# Redesigning a minibinder for ATP synthase subunit delta

The target was ATP synthase subunit delta from *Mycoplasmopsis gallinarum*.

Target sequence: MYKQTNVDAYAIALFELAKEQNIIKNIHDILVVLMQNIKNDDSFITYLTSYESSKEDKYKYLDQIFNEFDFNNLLTNFFKVIVENNSARSIKTIIGAFLKLSNEHLKIRYGKITTAFELSEAKLNEIKTKLEEKYQFNIVLEHEIDPSLIAGFRIKIESLIIENSFNLTLDKIQNSIMKKEV

Starting binder: EEEEEDEEDEEFDDIEDMIEFRKRRIKRKRREATKLLKEELRNNSFGNPELIRLMRELDEEEEELRR

Folding the sequences together gives this model.
């Protein structure tokens, strides 16, 4: 990855304003959905980078997308500024940079649980809740199946420090799941 | 904590010193661009020529450092 200095300027500006207005979580949630849509369908960025449409038409398009859930027009104006500066090609990277900042602020961590067999959604949520209670993070947990596992579970959680996986007690969580606590 | 006004390239005997000088200049311009972005967003405005110029300068300086 690299150092795209103007990408960081966009992301930091949005983040600081969202922080001042106490809406980081709201902006985060909207941008997570937008990023998922962009990964599945590039028409948003393609339209905004197109030479065939005027900037005024692009601004109307942005107004229509964000009119229901934009706090003081912050996101709408954010994307309009990006279009005005001819930076629409970088929107995906800019959103990624913002989400890195918001994940850290909101204490969101990503983790992976690997098991030899399928787990129900209910059991996955139990594991997630126990981890969140133990470590005071909000965890997005992804499930993988590895049939080569002999028994049990393998859990890896990203942290502020790579070595912080030592703060996770597998035996304690495993025992909770096996006893069906609560 | 250190504040220096590093607006233009100077003669440098050492490539490491030149790179560090340019990195400091880029960092300063990024902070100014962030400030201008926040002002535009707060005021529901856009098209500030100073911001457009800063973004172009940042792109050019970053590309020069890749060498």
């Amino acid at each position: 990855m690299y150092k795209q200095t103007n990408v960081d300027a966009y992301a930091i500006a949005l983040f600081e304003l969202a922080k001042e207005q106490n809406i980081i979580k709201n902006i985060h949630d909207i941008l997570v959905v937008l990023m998922q849509n962009i990964k599945n369908d590039d028409s948003f960025i393609t339209y905004l980078t197109s030479y065939e449409s005027s900037k005024e038409d692009k601004y109307k398009y942005l107004d229509q997308i964000f009119n229901e859930f934009d706090f003081n027009n912050l996101l709408t104006n954010f994307f309009k500024v990006i279009v005005e500066n001819n930076s629409a090609r970088s929107i995906k990277t800019i959103i990624g940079a913002f989400l890195k900042l918001s994940n850290e602020h909101l204490k969101i961590r990503y983790g992976k649980i690997t098991t030899a067999f399928e787990l129900s959604e209910a059991k996955l949520n139990e594991i997630k809740t126990k981890l969140e209670e133990k470590y005071q993070f909000n965890i997005v947990l992804e499930h993988e199946i590895d049939p080569s596992l002999i028994a049990g579970f393998r859990i890896k959680i990203e942290s502020l420090i790579i070595e912080n996986s030592f703060n996770l007690t597998l035996d304690k969580i495993q025992n909770s799941i096996m006893k069906k606590e609560v | 904590e250190e504040e220096e006004e590093d607006e233009e390239d100077e003669e440098f005997d050492d490539i490491e010193d030149m790179i560090e000088f340019r990195k400091r200049r880029i960092k300063r311009k990024r902070r100014e661009a962030t400030k201008l972005l926040k002002e535009e967003l707060r005021n529901n405005s856009f098209g500030n020529p100073e911001l457009i110029r800063l973004m172009r300068e940042l792109d050019e300086e970053e590309e020069e450092l890749r060498r």

Every structure and binding outcome described here was computed, not measured.

## 1. Positions 46 and 52

The first candidate put aspartate in place of both Phe46 and Ile52 of the binder. Phe46, in the loop between the binder's helices, lay against target Tyr59, Lys80, Val81 and Glu84, while Ile52 only grazed target Asn85.

With these replacements, interaction with the target was predicted to be less favorable, and the starting binder remained the working design. No reliable bound arrangement emerged, so there were no new contacts to read. Losing the aromatic ring or adding negative charge near target Glu84 could each have hurt.

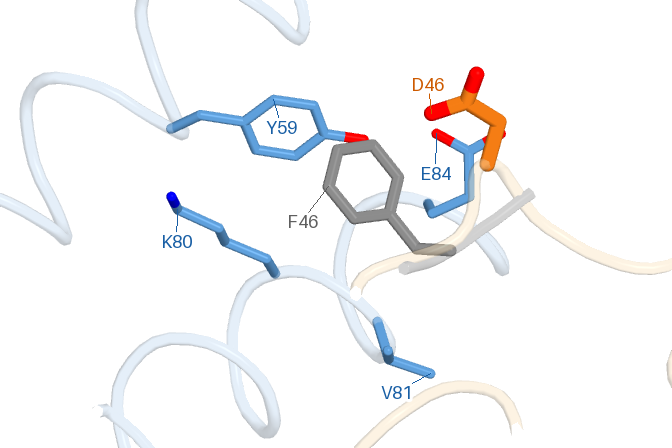
Aspartate in place of Phe46 beside target Tyr59, Lys80, Val81 and Glu84, with the old side chain gray, the new one orange and target residues blue. Dashes in these pictures mark polar contacts in a single prediction; the discussion ignores those that don't recur across predictions.

## 2. Positions 38 and 52

Next came histidine in place of Lys38 and lysine in place of Ile52. Lys38, on the first helix, rested on target Ala13, Glu16 and Leu17 and formed salt bridges with Glu16 and Glu20. Ile52, on the second, brushed target Asn85.

Predicted affinity went up, and this became the working design. His38 packed against Glu16 and Leu17 and hydrogen-bonded to Glu20. Lys52 gained a salt bridge to target Glu84 and a backbone hydrogen bond with Asn85, despite sitting near the positive target Lys55. The new charge pair plausibly helped, though neither replacement was tested alone.

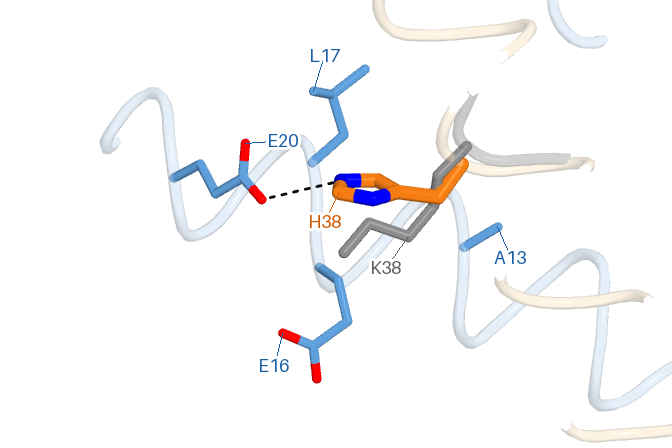
Histidine in place of Lys38, with target Ala13, Glu16, Leu17 and Glu20.

## 3. Position 34

This candidate had isoleucine in place of Thr34, which sat on target Ala9, Ile12 and Ala13.

Modelled recognition of the target improved over the working design, and Ile34 was kept. It touched the same residues, but probably suited their nonpolar surface better than a side chain bearing a hydroxyl. Nearby, binder Arg30 settled against target Asp8 and Ala9, and binder Arg31 paired with Glu16, although His38 lost its bond to Glu20.

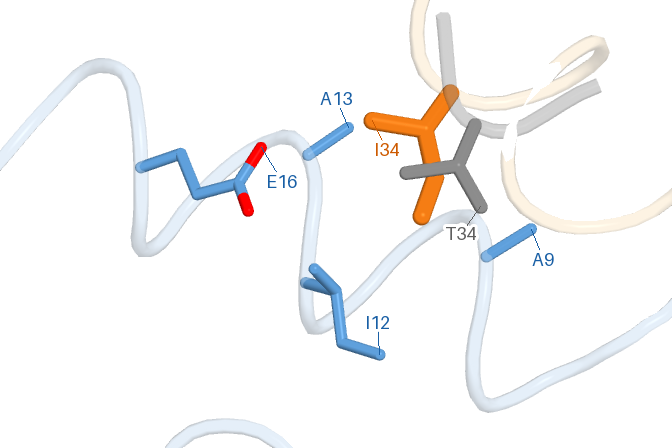
Isoleucine in place of Thr34, with target Ala9, Ile12, Ala13 and Glu16.

## 4. Positions 15 and 55

Proline went in place of Ile15, and leucine in place of Met55. Ile15 had no lasting contact with the target, whereas Met55, on the second helix, lay against target Asn6, Ala9 and Tyr10.

Relative to the working design, the pair raised predicted affinity, and both were carried forward. Leu55 packed against Asn6 and target Asn85 and made a backbone hydrogen bond with Asn6, to which binder Asp59 also bonded. Pro15 stayed clear of the target. Leucine's fit is the more visible explanation, but proline may have acted through the binder's fold.

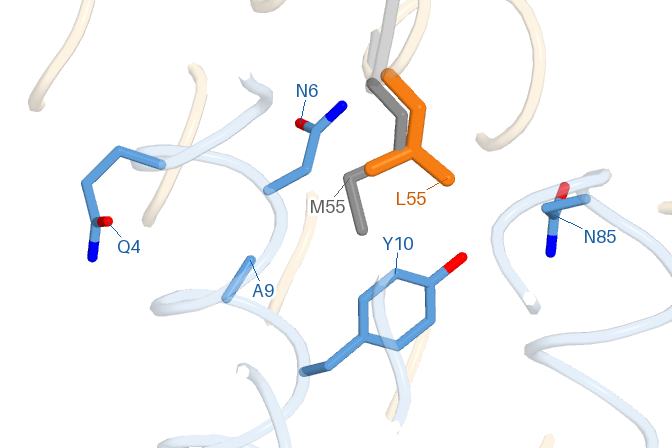
Leucine in place of Met55, with target Gln4, Asn6, Ala9, Tyr10 and Asn85.

## 5. Positions 34 and 62

Here leucine stood in place of Ile34, and isoleucine in place of Glu62. Ile34 covered target Ala9, Ile12 and Ala13. Glu62, late in the second helix, hydrogen-bonded to the backbone of target Gln4 and Thr5 and to the Thr5 side chain.

Once these were introduced, the binder was predicted to be much weaker, and both were dropped. Leu34 no longer reached Ala9, and Ile62 merely skimmed target Asn6. A hydrocarbon side chain cannot accept hydrogen bonds from exposed backbone at the start of a target helix, so position 62 was the likelier culprit, though leucine may have contributed.

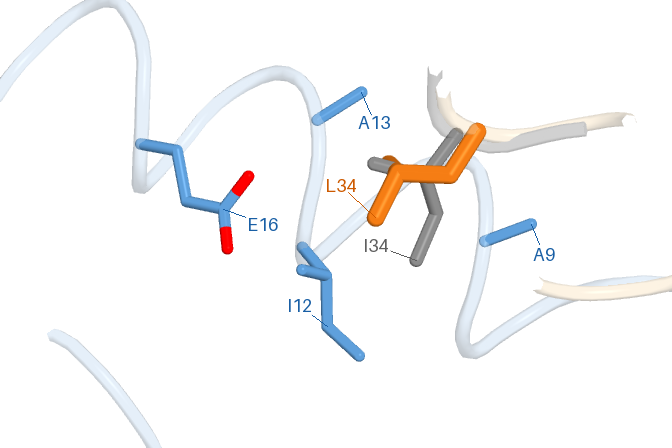
Leucine in place of Ile34, with target Ala9, Ile12, Ala13 and Glu16.

## 6. Position 38

The single replacement was leucine in place of His38, which now lay on target Ala13, Glu16 and Leu17 and hydrogen-bonded to Glu16.

The target was predicted to find this a more or less unchanged partner, so His38 stayed. Leu38 still packed against Glu16 and Leu17, without the hydrogen bond, and binder Leu41 picked up Ala13. Covering this patch seemed to matter more than bonding to it.

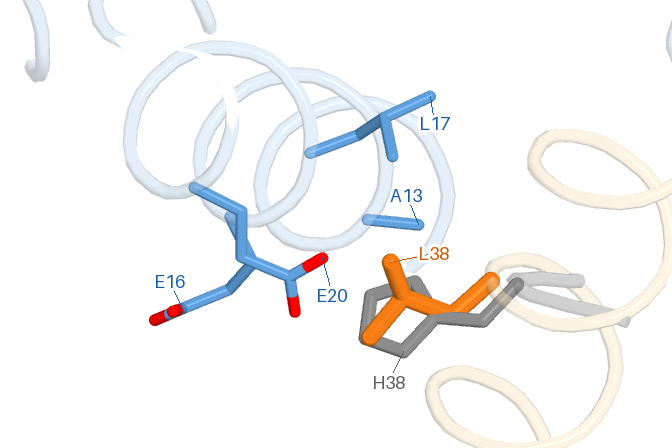
Leucine in place of His38, with target Ala13, Glu16, Leu17 and Glu20.

## 7. Positions 42 and 63

This candidate carried methionine in place of Arg42 and lysine in place of Glu63. Arg42, at the end of the first helix, leaned on target Leu17 and formed a salt bridge with Glu20. Glu63 had no persistent target partner.

Under these replacements, the computed interaction was essentially unaffected, and neither was adopted. Met42 kept the Leu17 contact, and Lys63 just reached target Tyr2. The lost salt bridge was apparently dispensable, or was offset by small packing gains elsewhere.

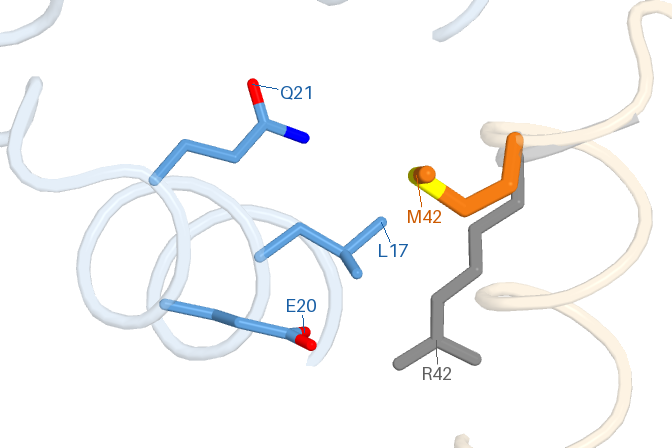
Methionine in place of Arg42, with target Leu17, Glu20 and Gln21.

## 8. Position 55

Valine was tried in place of Leu55, which packed against target Asn6 and Asn85 and shared a backbone hydrogen bond with Asn6.

Predicted affinity fell, so leucine was retained. Val55 made only glancing contact with target Asn6, Tyr10, Asn85 and Ser87, and the hydrogen bond disappeared. Valine was probably too short to fill the space.

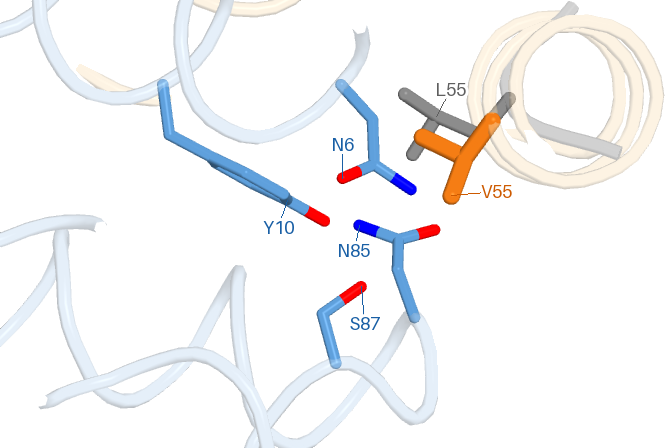
Valine in place of Leu55, with target Asn6, Tyr10, Asn85 and Ser87.

## 9. Positions 59 and 63

Leucine went in place of Asp59, and isoleucine in place of Glu63. Asp59, on the second helix, formed a salt bridge with target Lys3 and a hydrogen bond with Asn6, while Glu63 made no regular contact.

Recognition was predicted to be poorer than in the working design, which stood. Leu59 only grazed Asn6, and Ile63 found no partner. Losing the polar contacts may have contributed, as may leaving nonpolar side chains exposed.

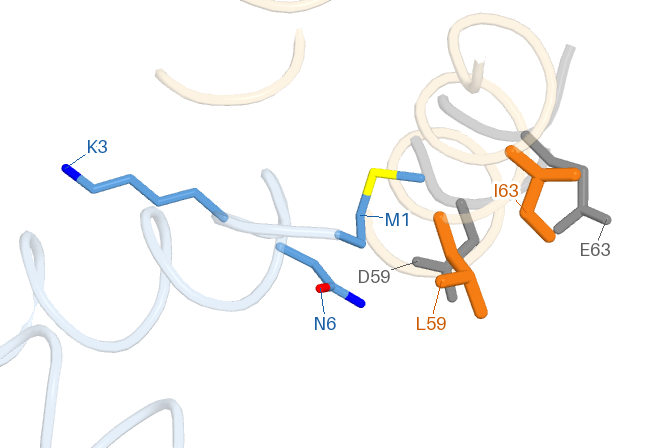
Leucine in place of Asp59 and isoleucine in place of Glu63, with target Met1, Lys3 and Asn6.

## 10. Positions 34 and 37

This candidate combined valine in place of Ile34 with isoleucine in place of Leu37, one helical turn along. Ile34 touched target Ala9, Ile12 and Ala13, and Leu37 touched Ala9, Tyr10 and Ala13.

Against the working design, modelled affinity stayed near baseline, and the pair was not taken up. Each new side chain kept its predecessor's partners, suggesting that this nonpolar surface tolerated modest changes in shape.

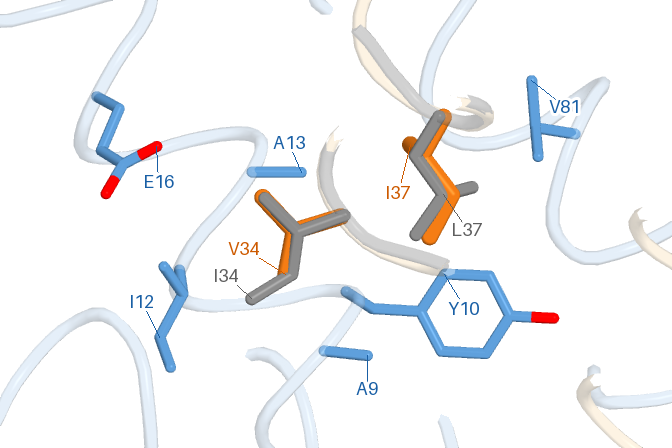
Valine in place of Ile34 and isoleucine in place of Leu37, with target Ala9, Tyr10, Ile12, Ala13, Glu16 and Val81.

## 11. Positions 51 and 62

Alanine went in place of Leu51, and aspartate in place of Glu62. Leu51 lightly touched target Val81 and Asn85, while Glu62 bonded to the backbone of target Gln4 and Thr5.

With both introduced, the binder became weaker in the prediction, and the working design was unchanged. Ala51 lost touch with the target. Asp62 held on to Thr5 but not Gln4, suggesting that reach mattered as well as charge, although trimming Leu51 could also explain the decline.

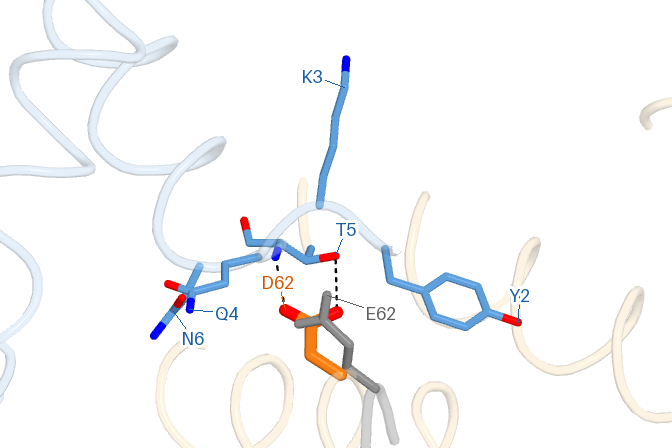
Aspartate in place of Glu62, with target Tyr2, Lys3, Gln4, Thr5 and Asn6.

## 12. Positions 46 and 59

Tyrosine stood in place of both Phe46 and Asp59. Phe46 lay on target Lys80, Val81 and Glu84, and Asp59 engaged target Lys3 and Asn6.

For the target, this was expected to be neither a tighter nor a looser partner, and it was set aside. Tyr46 packed against target Tyr59, Lys80 and Val81, so another aromatic ring seemed acceptable. The binder's Tyr59 scarcely touched Asn6. Aspartate's polar contacts were thus either inessential or compensated, which cautions against blaming their loss alone for candidate 9.

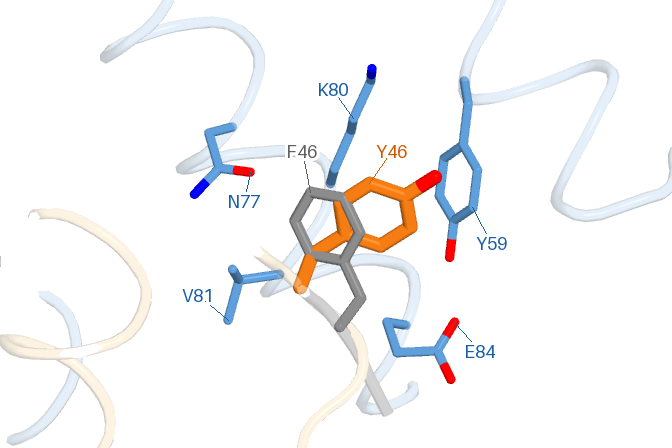
Tyrosine in place of Phe46, with target Tyr59, Asn77, Lys80, Val81 and Glu84.

## 13. Positions 37 and 59

Isoleucine in place of Leu37 returned, now with threonine in place of Asp59. Leu37 sat on target Ala9, Tyr10 and Ala13, and Asp59 paired with target Lys3 and bonded to Asn6.

Interaction with the target was predicted to be more favorable, and this became the working design. Ile37 kept the same partners. Thr59 gave up the salt bridge but still packed against Lys3 and bonded to Asn6, while binder Leu51 closed against target Asn85. Since Ile37 had brought no gain alongside Val34, threonine may have been responsible, but it was not isolated and the contacts offered no clear reason.

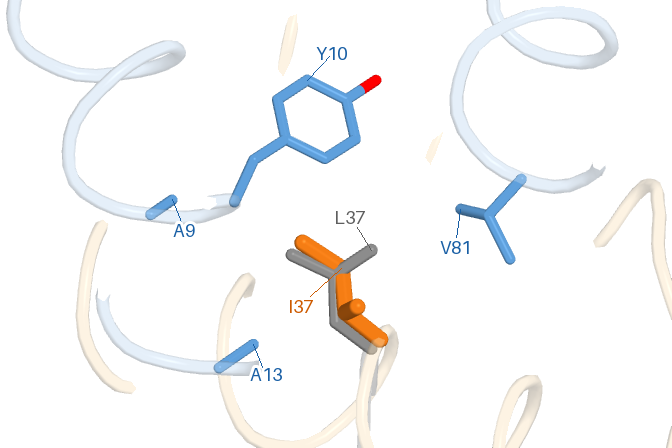
Isoleucine in place of Leu37, with target Ala9, Tyr10, Ala13 and Val81.

## 14. Positions 42 and 58

This candidate had lysine in place of Arg42 and alanine in place of Leu58. Arg42 contacted target Leu17 and Glu20, and Leu58, on the second helix, packed against target Thr5.

Predicted affinity dropped sharply, and both replacements were discarded. Lys42 kept Leu17 but lost the salt bridge, and Ala58 only brushed Thr5 and Asn6. Binder Arg31 and His38 also lost contacts with target Glu16 and Ala13, respectively. Because candidate 7 had shed the same Glu20 bridge without penalty, the gap left by Leu58 was the stronger suspect.

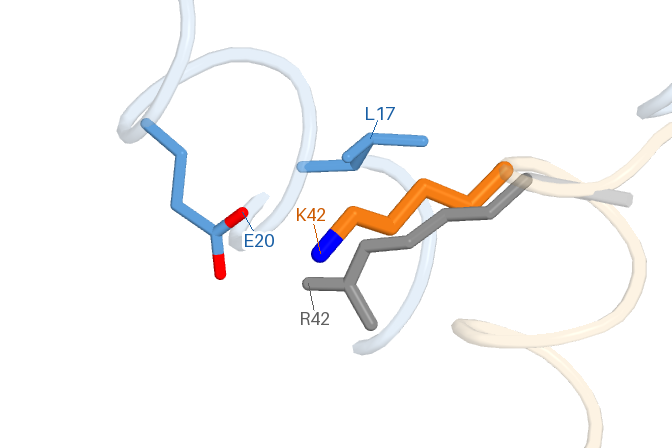
Lysine in place of Arg42, with target Leu17 and Glu20.

## 15. Positions 34 and 47

Valine in place of Ile34 was paired with histidine in place of Gly47. Ile34 covered target Ala9, Ile12 and Ala13, while Gly47, in the loop, was barely in contact with target Glu84.

Computed recognition was about equal to that of the working design, so neither was kept. Val34 again preserved the packing, and His47 lay against Glu84 and hydrogen-bonded to it. That gain may have been cancelled by His38 losing its bonds to target Ala13 and Glu16.

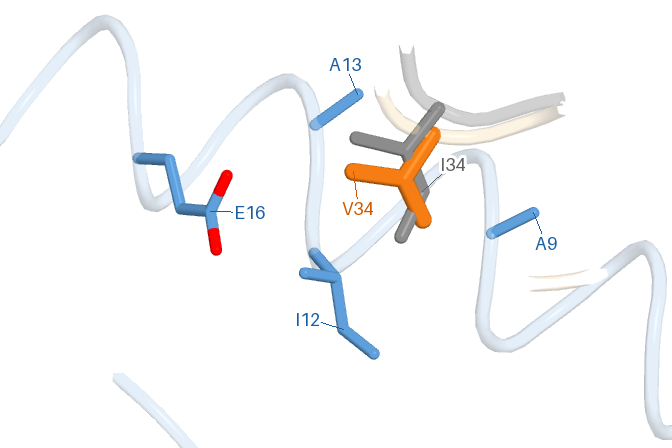
Valine in place of Ile34, with target Ala9, Ile12, Ala13 and Glu16.

## 16. Positions 40 and 46

Serine went in place of Glu40, and valine in place of Phe46. Glu40, on the first helix, skimmed target Val81 and Asn85, while Phe46 spread across target Asn77, Lys80, Val81 and Glu84.

Compared with the working design, the pair lowered predicted affinity and was not retained. Ser40 grazed only Val81. Val46 touched target Tyr59 and Lys80 but left Asn77, Val81 and Glu84. Valine probably could not cover what a ring had, though serine's share was not separated.

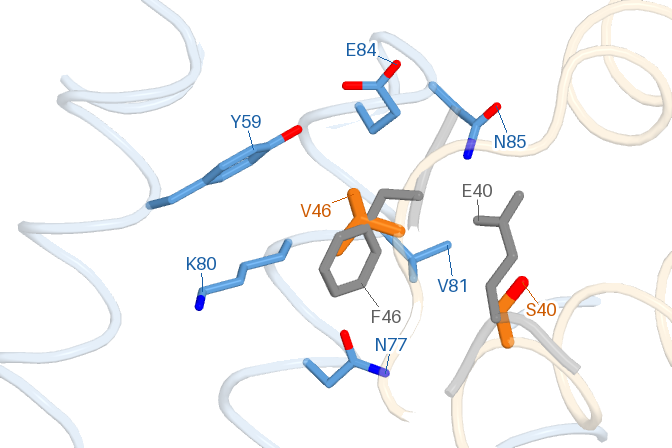
Valine in place of Phe46 and serine in place of Glu40, with target Tyr59, Asn77, Lys80, Val81, Glu84 and Asn85.

## The final design

Candidate 13 was the best overall, with a confidently modelled interface and far better predicted binding than the start. It carried Pro15, Ile34, Ile37, His38, Lys52, Leu55 and Thr59.

Final binder: EEEEEDEEDEEFDDPEDMIEFRKRRIKRKRREAIKLIHEELRNNSFGNPELKRLLRELTEEEEELRR

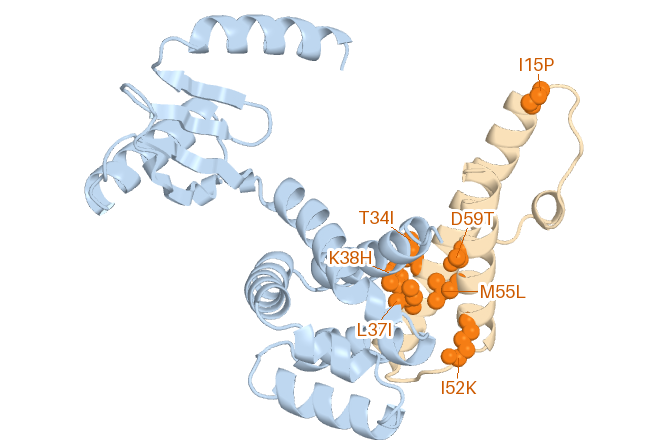
The final complex, with the target pale blue, the binder pale orange and side chains that differ from the start as orange spheres.

## What this target wants

The predictions favor a nonpolar face on the binder's first helix, laid against target Ala9, Tyr10, Ile12 and Ala13: isoleucine or valine rather than threonine at 34, and isoleucine or leucine at 37. Leu41, never varied, extends this face to target Leu17, Leu74, Phe78 and Val81. Positions 38 and 42 appear more forgiving, with leucine and methionine, respectively, tolerated against Leu17.

Around target Lys80, Val81 and Glu84, the models favor an aromatic ring at binder position 46 and lysine at 52. On the second helix, they favor leucine at 55 and 58 against target Asn6 and Thr5, a small hydrogen-bonding residue such as threonine at 59, and glutamate at 62 to reach the backbone of Gln4 and Thr5.

They argue against shrinking the side chains at 46, 55 and 58, placing aspartates near target Glu84, and making position 62 shorter or nonpolar. Of these cautions, only the one at 55 rests on a replacement tested alone.